# Editing a minibinder against a NIPSNAP domain-containing protein

Target, a NIPSNAP domain-containing protein or one domain of it: MDEVIDVFLEYKIDQNYVTQYEEYMPTVKRMLETFGAYDIKWFEAANDQPYLYVEMFKVNKHEHYEAIKSLRQAEENHFSKEFALFVDGGARKIHCWAFKQKKI

Starting binder, 94 residues: MSKKEKELKELLKGDVAKFLDALLLILMVMAEKGIDDKDYEKDPEVNKMMKELIKALKKMPKKELQEFVKNGVFFAMAANKPNVAKEIREVAKQ

In silico complex, binder last:
Amino acid sequence: MDEVIDVFLEYKIDQNYVTQYEEYMPTVKRMLETFGAYDIKWFEAANDQPYLYVEMFKVNKHEHYEAIKSLRQAEENHFSKEFALFVDGGARKIHCWAFKQKKI
Amino acid sequence: MSKKEKELKELLKGDVAKFLDALLLILMVMAEKGIDDKDYEKDPEVNKMMKELIKALKKMPKKELQEFVKNGVFFAMAANKPNVAKEIREVAKQ
Repeated sequence: MDEVIDVFLEYKIDQNYVTQYEEYMPTVKRMLETFGAYDIKWFEAANDQPYLYVEMFKVNKHEHYEAIKSLRQAEENHFSKEFALFVDGGARKIHCWAFKQKKI
Repeated sequence: MSKKEKELKELLKGDVAKFLDALLLILMVMAEKGIDDKDYEKDPEVNKMMKELIKALKKMPKKELQEFVKNGVFFAMAANKPNVAKEIREVAKQ
């Protein structure tokens, strides 16, 4: 059984690009799946945090998390360059963390 | 020639990092078109782009080709796009 890692991405979208960003997310989902992500969930903030979004998904290998983090936080490749234009503050403001689920 | 085929050919004049970006471009086209790993050869654009990548990889020095197939991005893609990965790995074995 591979180790399950929960990955979180958090970023704010530039208000002028929200429609383009949301239209791009199906492509983002398919690219995440290409690099090993599954159970992908996408959230907008439910409070007074407009334009704040979170992605959550699982991967089974640390290397998959590292590849996704590297690609999402870059600006110079064909996956990330268009997406980075939507993000308020650019790719450097995309926060990405990996967690192992603890039993309660 | 599509815009993306033209971009691909320019990337294939570069180094290993540009070849990895060329692979990303192909994967992006597949993602945008909803093309499954099993079906990429059936799409004329993706098939042509893959053939150009393969042709260029065959000309790559062996050391750089090994660097390409050992890259973490390729590794992650290979687990989830085995048919694409197989074609590339066949070049690296030659």

The site was mostly helical. It combined the target's hydrophobic M31, F35, L71 and F79 with polar residues such as R30, T34, H64, N77 and H78. The starting binder met it mainly through helices 2 and 5, with a smaller contribution from helix 1.

All structures and effects on binding described here were inferred by computation, and none was measured. Edits always refer to binder residues.

## G72V

G72, in binder helix 5, only grazed the target's A67. The G72V variant was predicted to be a much weaker binder than the starting design, which was retained. No reliable pose emerged for it. Valine's branched side chain may have crowded a position with little room, or sat poorly in the helix.

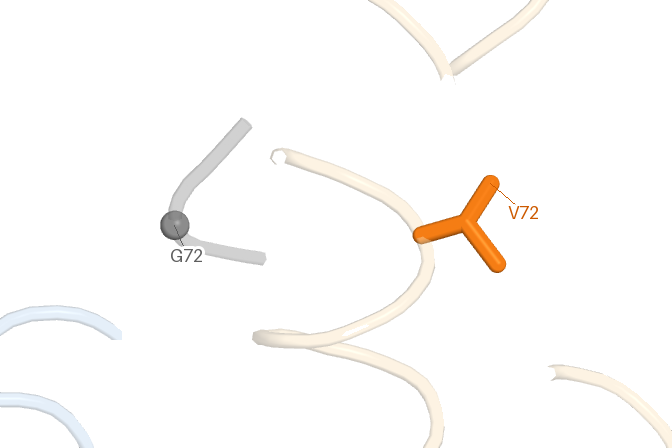
G72V laid onto the earlier pose, with the old side chain gray and the new one orange; target residues, blue in these close-ups, are too distant to be drawn here. Throughout, dashed lines are the polar contacts of just the one model drawn; the text follows the consensus of the predictions, so the two can differ.

## L11M

L11, in binder helix 1, rested against the target's H78. In the modelled complex, L11M was an affinity-enhancing edit, and it was carried forward. M11 touched the same histidine, so the contacts alone did not explain the gain. Methionine's longer, more flexible chain may have fitted the ring better.

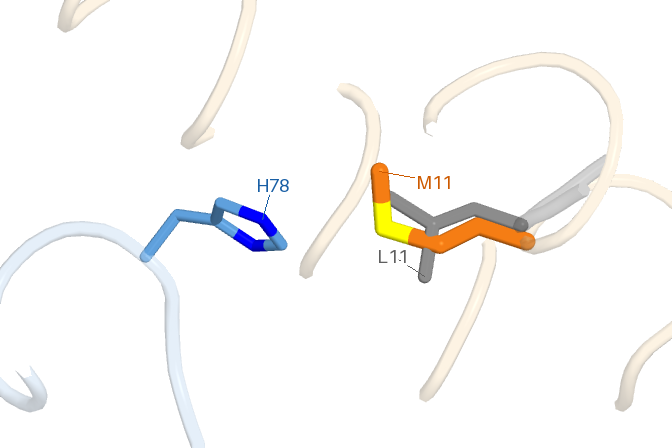
L11M beside the target's H78.

## L25M/A79P

L25, in binder helix 2, also lay against the target's H78, while A79 in helix 5 just reached the target's H64. The L25M/A79P variant was predicted to engage the target far less strongly than the best design so far, and it was dropped.

The binder took a different pose, with P79 on the target's T34 and F35, and M25 lacking any consistent partner. Proline cannot donate a backbone hydrogen bond and may have distorted helix 5, although neither edit was tried alone.

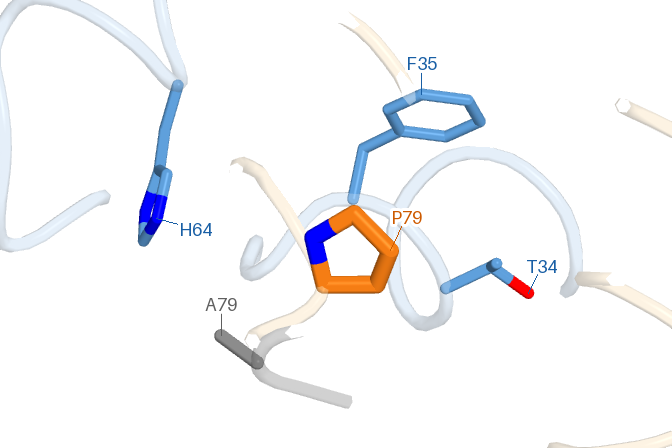
A79P with the target's T34, F35 and H64.

## V73M/F75L

Both positions lay in binder helix 5. V73 sat on the target's F35 and L71. F75, initially against the target's K61 and E63, had no lasting contact in the L11M design. Swapped into the best design so far, V73M/F75L boosted predicted binding, and both edits were kept.

M73 held the valine's partners and also reached the target's A67, while L75 stayed unengaged. Elsewhere, binder M28 traded the target's T27 for E82, binder E32 picked up T27, and binder A76 left the target's F35 and H64. Fuller coverage of the hydrophobic patch by methionine was a plausible reason for the gain, but F75L may have contributed.

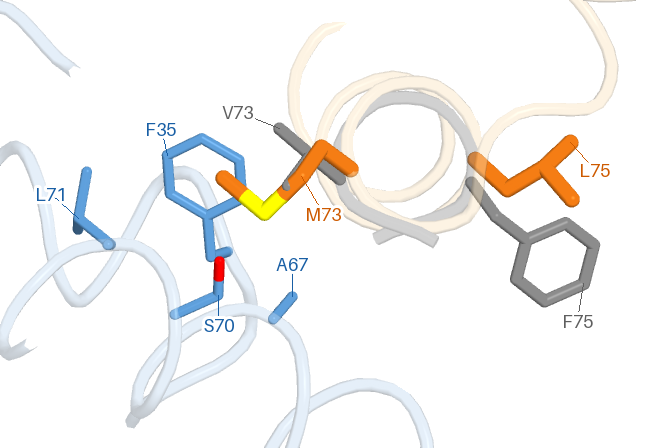
V73M/F75L with the target's F35, A67, S70 and L71.

## L75K/A79D

Binder L75 had no regular partner, and A79 only brushed the target's H64. With L75K/A79D, predicted binding improved, and this became the best design so far.

D79 formed a salt bridge with the target's K61, and both touched and hydrogen-bonded to its H64. K75 lay against the target's E63, and binder A76 regained H64. A carboxylate suited the lysine and histidine at this polar edge, and those interactions may have outweighed the like charge of nearby E63. This design alone could not separate the two edits.

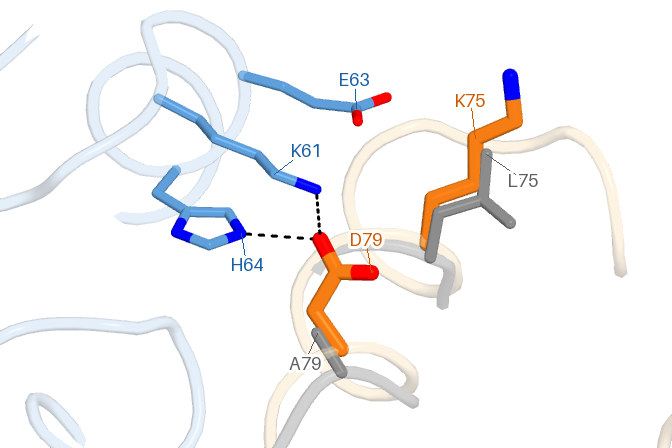
L75K/A79D with the target's K61, E63 and H64.

## A31G/G72S

A31, in binder helix 2, nestled against the target's R30 and M31, and G72 skimmed the target's E63 and A67. Compared with the best design so far, A31G/G72S was much weaker in the prediction and was set aside.

G31 made a backbone hydrogen bond to the target's R30 but lost alanine's packing, and S72 barely reached the target's A67. Along helix 2, binder D21 exchanged a hydrogen bond to the target's H78 for one to N77, and binder L24 came off the target's L71 and N77. Glycine may have loosened that helix, or serine may have crowded position 72.

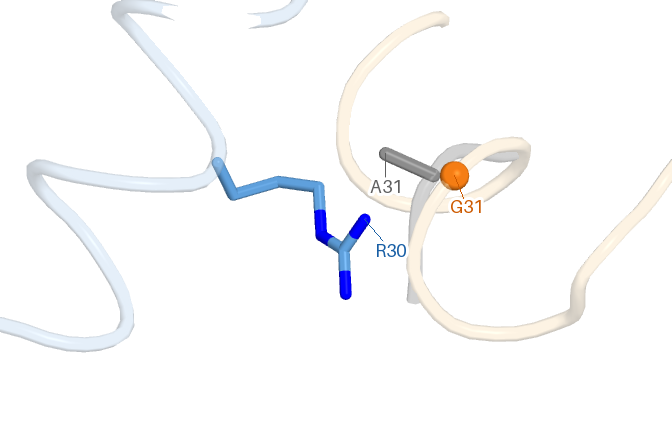
A31G near the target's R30, with the old binder laid onto the new pose.

## L24P/A31H

Binder L24 sat among the target's M31, F35, L71 and N77, and A31 touched the target's R30 and M31. The L24P/A31H variant was predicted to be a far weaker binder than the best design so far and was discarded. It gave no dependable pose. Proline would remove a central hydrophobic side chain and probably disrupt helix 2, though the bulky histidine could also have been responsible.

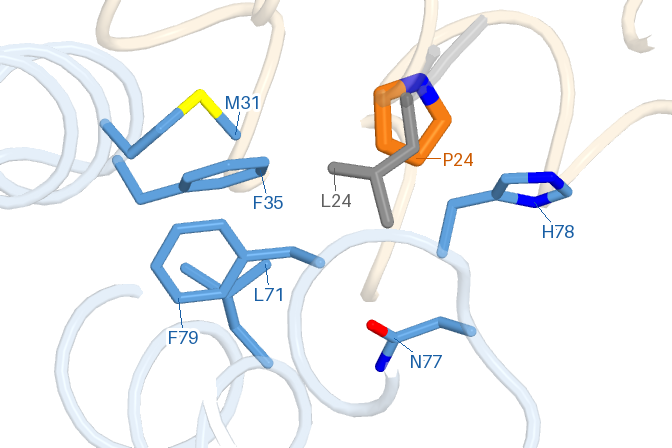
L24P laid onto the earlier pose, with the target's M31, F35, L71, N77, H78 and F79.

## E32A/N80L

Binder E32 touched the target's T27 and lay near the like charge of its E82. N80, in binder helix 5, rested on the target's T34 and hydrogen-bonded to its backbone. In the modelled complex, E32A/N80L was strongly affinity-reducing, and it was not kept.

A32 only grazed the target's R30, and L80 lay on the target's G36. Binder D21 again lost a hydrogen bond to the target's H78, and L24 left the target's L71 and N77. Leucine's side chain cannot replace asparagine's hydrogen bond. That loss, or the lost T27 contact, may have cost more than removing a repulsive charge returned.

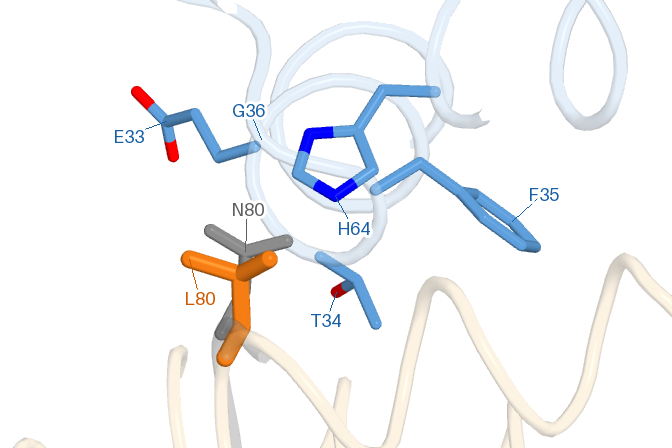
N80L with the target's E33, T34, F35, G36 and H64.

## D21I/N80L

D21, in binder helix 2, touched the target's N77 and H78 and hydrogen-bonded to both the side chain and backbone of H78. Binder N80 held the backbone of the target's T34. The D21I/N80L variant was computed to engage the target much less strongly than the best design so far, which stayed in place.

I21 settled on the target's N77 and F79, and L80 on its F35 and G36. Binder L24, L27 and M28 each lost a partner. The new nonpolar contacts apparently could not substitute for hydrogen bonds that had helped position both helices, though each edit's share was unknown.

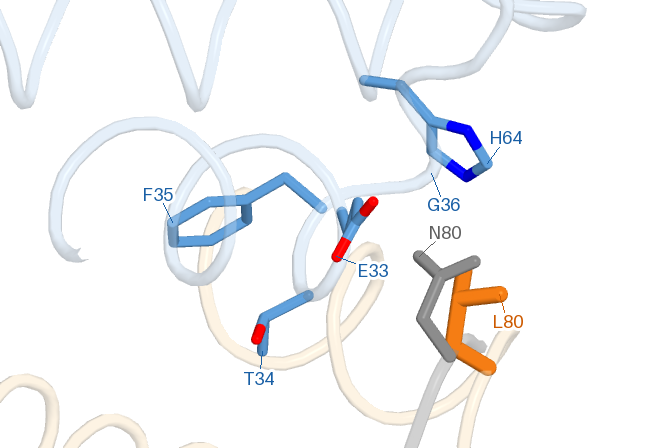
N80L from D21I/N80L, with the target's E33, T34, F35, G36 and H64.

## K75V

Binder K75 lay against the target's E63. Swapped into the best design so far, K75V left predicted binding about the same, and lysine was retained. V75 made no sustained contact with the target. The E63 contact therefore seemed dispensable, which suggested that A79D had supplied most of the gain from L75K/A79D.

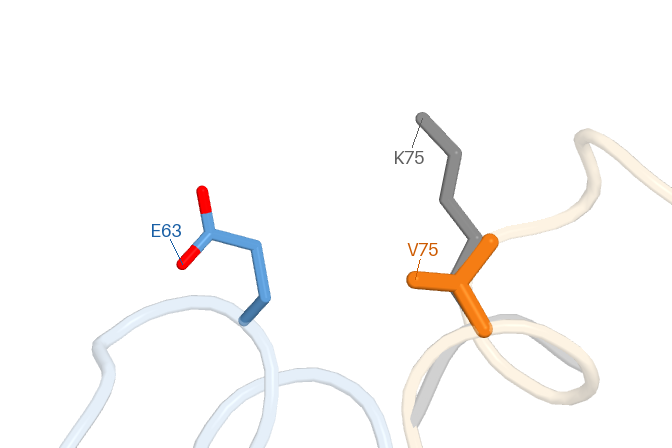
K75V beside the target's E63.

## A31E/N80V

Binder A31 fitted against the target's R30 and M31, and N80 was hydrogen-bonded to the backbone of the target's T34. With A31E/N80V, predicted binding deteriorated sharply, and neither edit was carried forward.

E31 ended up near the target's negatively charged E33, with no salt bridge to its R30. V80 touched the target's T34 and F35 without a hydrogen bond, and binder D21 and L24 shifted partners again. Charge repulsion, extra bulk at position 31 and the missing bond could each have contributed.

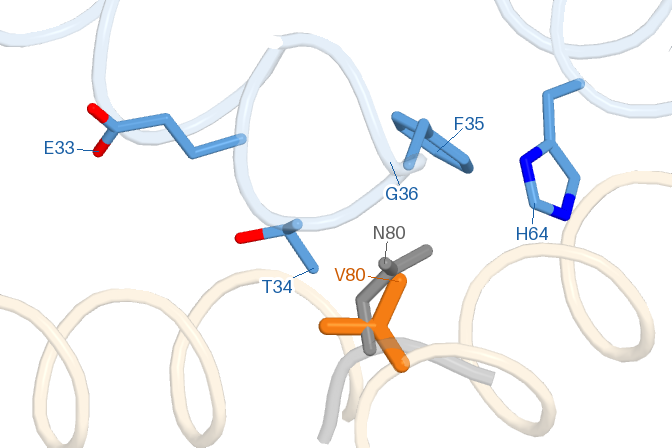
N80V with the target's E33, T34, F35, G36 and H64.

## A31H/K81E

Binder A31 touched the target's R30 and M31, while binder K81, in the loop after helix 5, leaned on the target's T34. Against the best design so far, A31H/K81E was predicted to be far weaker, and it was dropped.

H31 lay on the target's E33 and T34 instead of alanine's partners, and E81 had no stable contact. Binder L24 slid from the target's L71 and N77 toward T34. The ring may have been too large for alanine's place, but the charge reversal at position 81 was an equally unresolved factor.

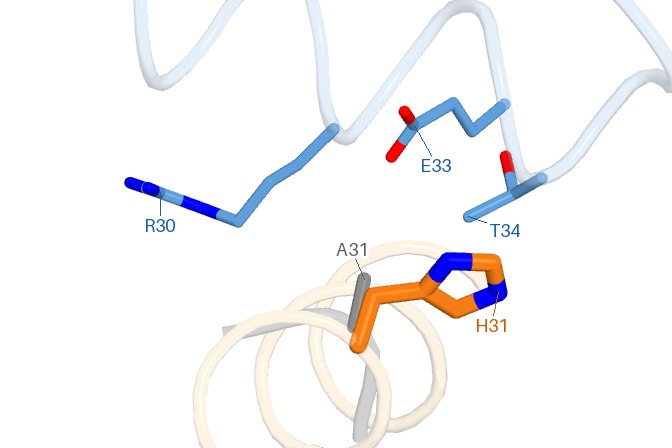
A31H with the target's R30, E33 and T34, the old binder laid onto the new pose.

## M11N/A76F

Binder M11 lay on the target's H78, and A76 in helix 5 on the target's H64. The M11N/A76F variant was a much weaker predicted binder than the best design so far and was not adopted.

The shorter, polar N11 lost hold of the target. F76 spread across the target's F35, E63, H64 and A67, but binder A31, E32 and M73 lost the target's R30, T27 and A67 respectively. The ring may have wedged its neighbours away, the loss at position 11 may have mattered, or both.

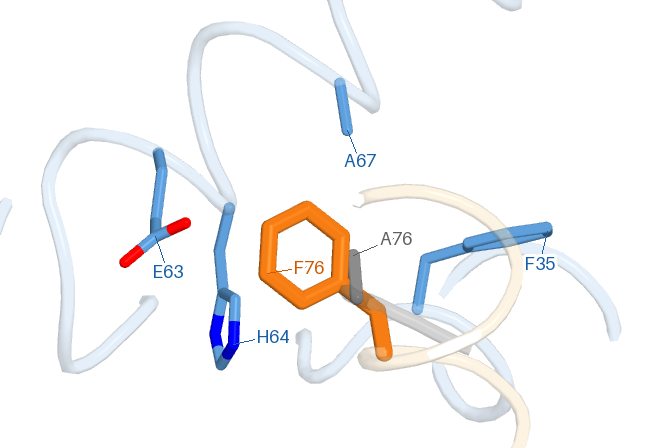
A76F with the target's F35, E63, H64 and A67.

## E7R/E32D

E7, in binder helix 1, hardly touched the target's H78, and binder E32 rested on the target's T27, near E82. In the modelled complex, E7R/E32D reduced affinity greatly, so both glutamates stayed.

R7 lay against the target's H78, and D32 formed a salt bridge with the target's R30. However, binder D21 lost a hydrogen bond to H78, and L24 left the target's L71 and N77. Either attractive new contact may have drawn helix 2 out of its earlier fit.

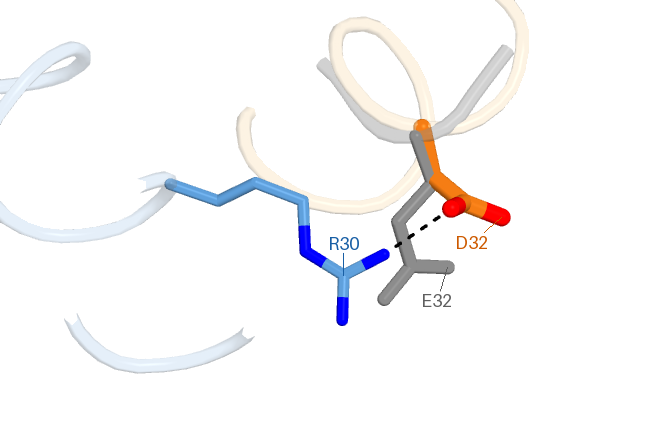
E32D near the target's R30, with the old binder laid onto the new pose.

## M73I

Binder M73 covered the target's F35, A67 and L71. The M73I variant was predicted to engage the target less strongly than the best design so far, and methionine was kept. I73 touched the same residues, so the contacts did not account for the decline. Isoleucine, branched near the backbone like the original valine, may have conformed to the patch less well than flexible methionine.

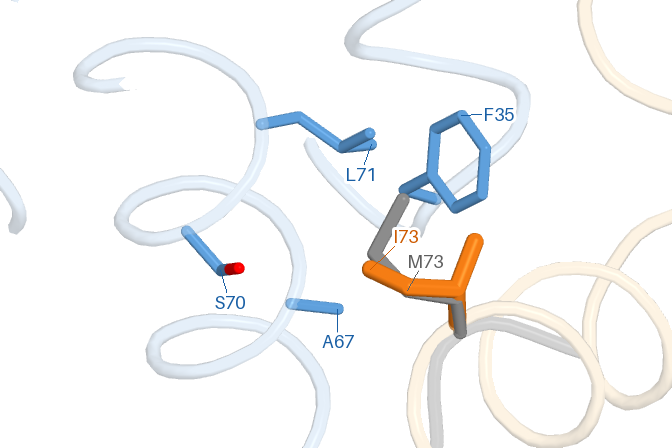
M73I with the target's F35, A67, S70 and L71.

## L27W

L27, in binder helix 2, lay across the target's M31 and T34. Swapped into the best design so far, L27W severely impaired predicted binding and was rejected.

W27 kept only the target's T34. Binder M28 lost the target's H78 and F79, and L24 lost its N77. The indole was probably too large for leucine's space and displaced the neighbouring side chains of helix 2.

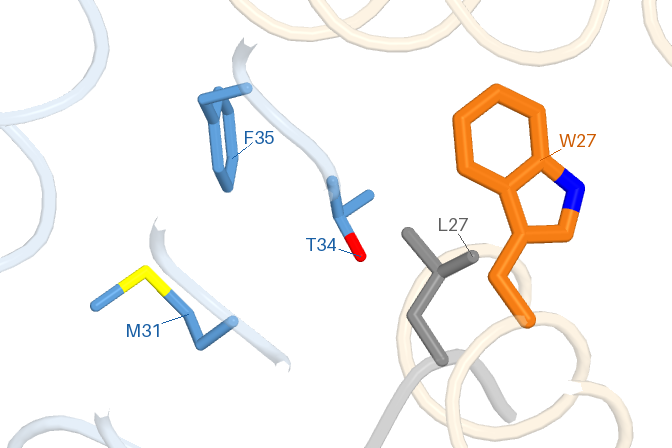
L27W with the target's M31, T34 and F35.

## The final design and what the target favors

The best design overall carried L11M/V73M/F75K/A79D. It had a confidently modelled interface and was predicted to bind far better than the start.

Final binder: MSKKEKELKEMLKGDVAKFLDALLLILMVMAEKGIDDKDYEKDPEVNKMMKELIKALKKMPKKELQEFVKNGMFKAMADNKPNVAKEIREVAKQ

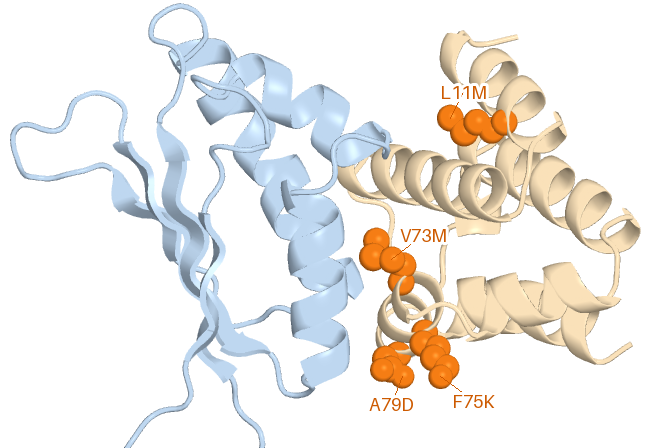
The final complex, with the target pale blue, the binder pale orange and the side chains that differ from the start as orange spheres.

The predictions favored aliphatic side chains and methionine over the target's M31, F35, L71 and F79, supplied by binder L24, L27, M28, M73 and M77. Methionine outperformed isoleucine at position 73, and leucine at position 11, where it joined binder L25 on the target's H78.

Around this core, they favored hydrogen-bonding side chains: binder D21 at the target's H78, N80 at the backbone of the target's T34, and D79 at the target's K61 and H64. Small residues appeared to suit binder positions 31, 72 and 76, with alanine, glycine and alanine respectively, while position 75 tolerated either lysine or valine. Much of the evidence for the polar and small residues came from paired edits and was correspondingly less certain.

The predictions argued against proline in the contacting helices, large rings at positions 27, 31 and 76, and nonpolar replacements for D21 or N80. Even a new salt bridge did not rescue a design in which binder D21 had lost a hydrogen bond to the target's H78 and binder L24 had left the target's L71 and N77.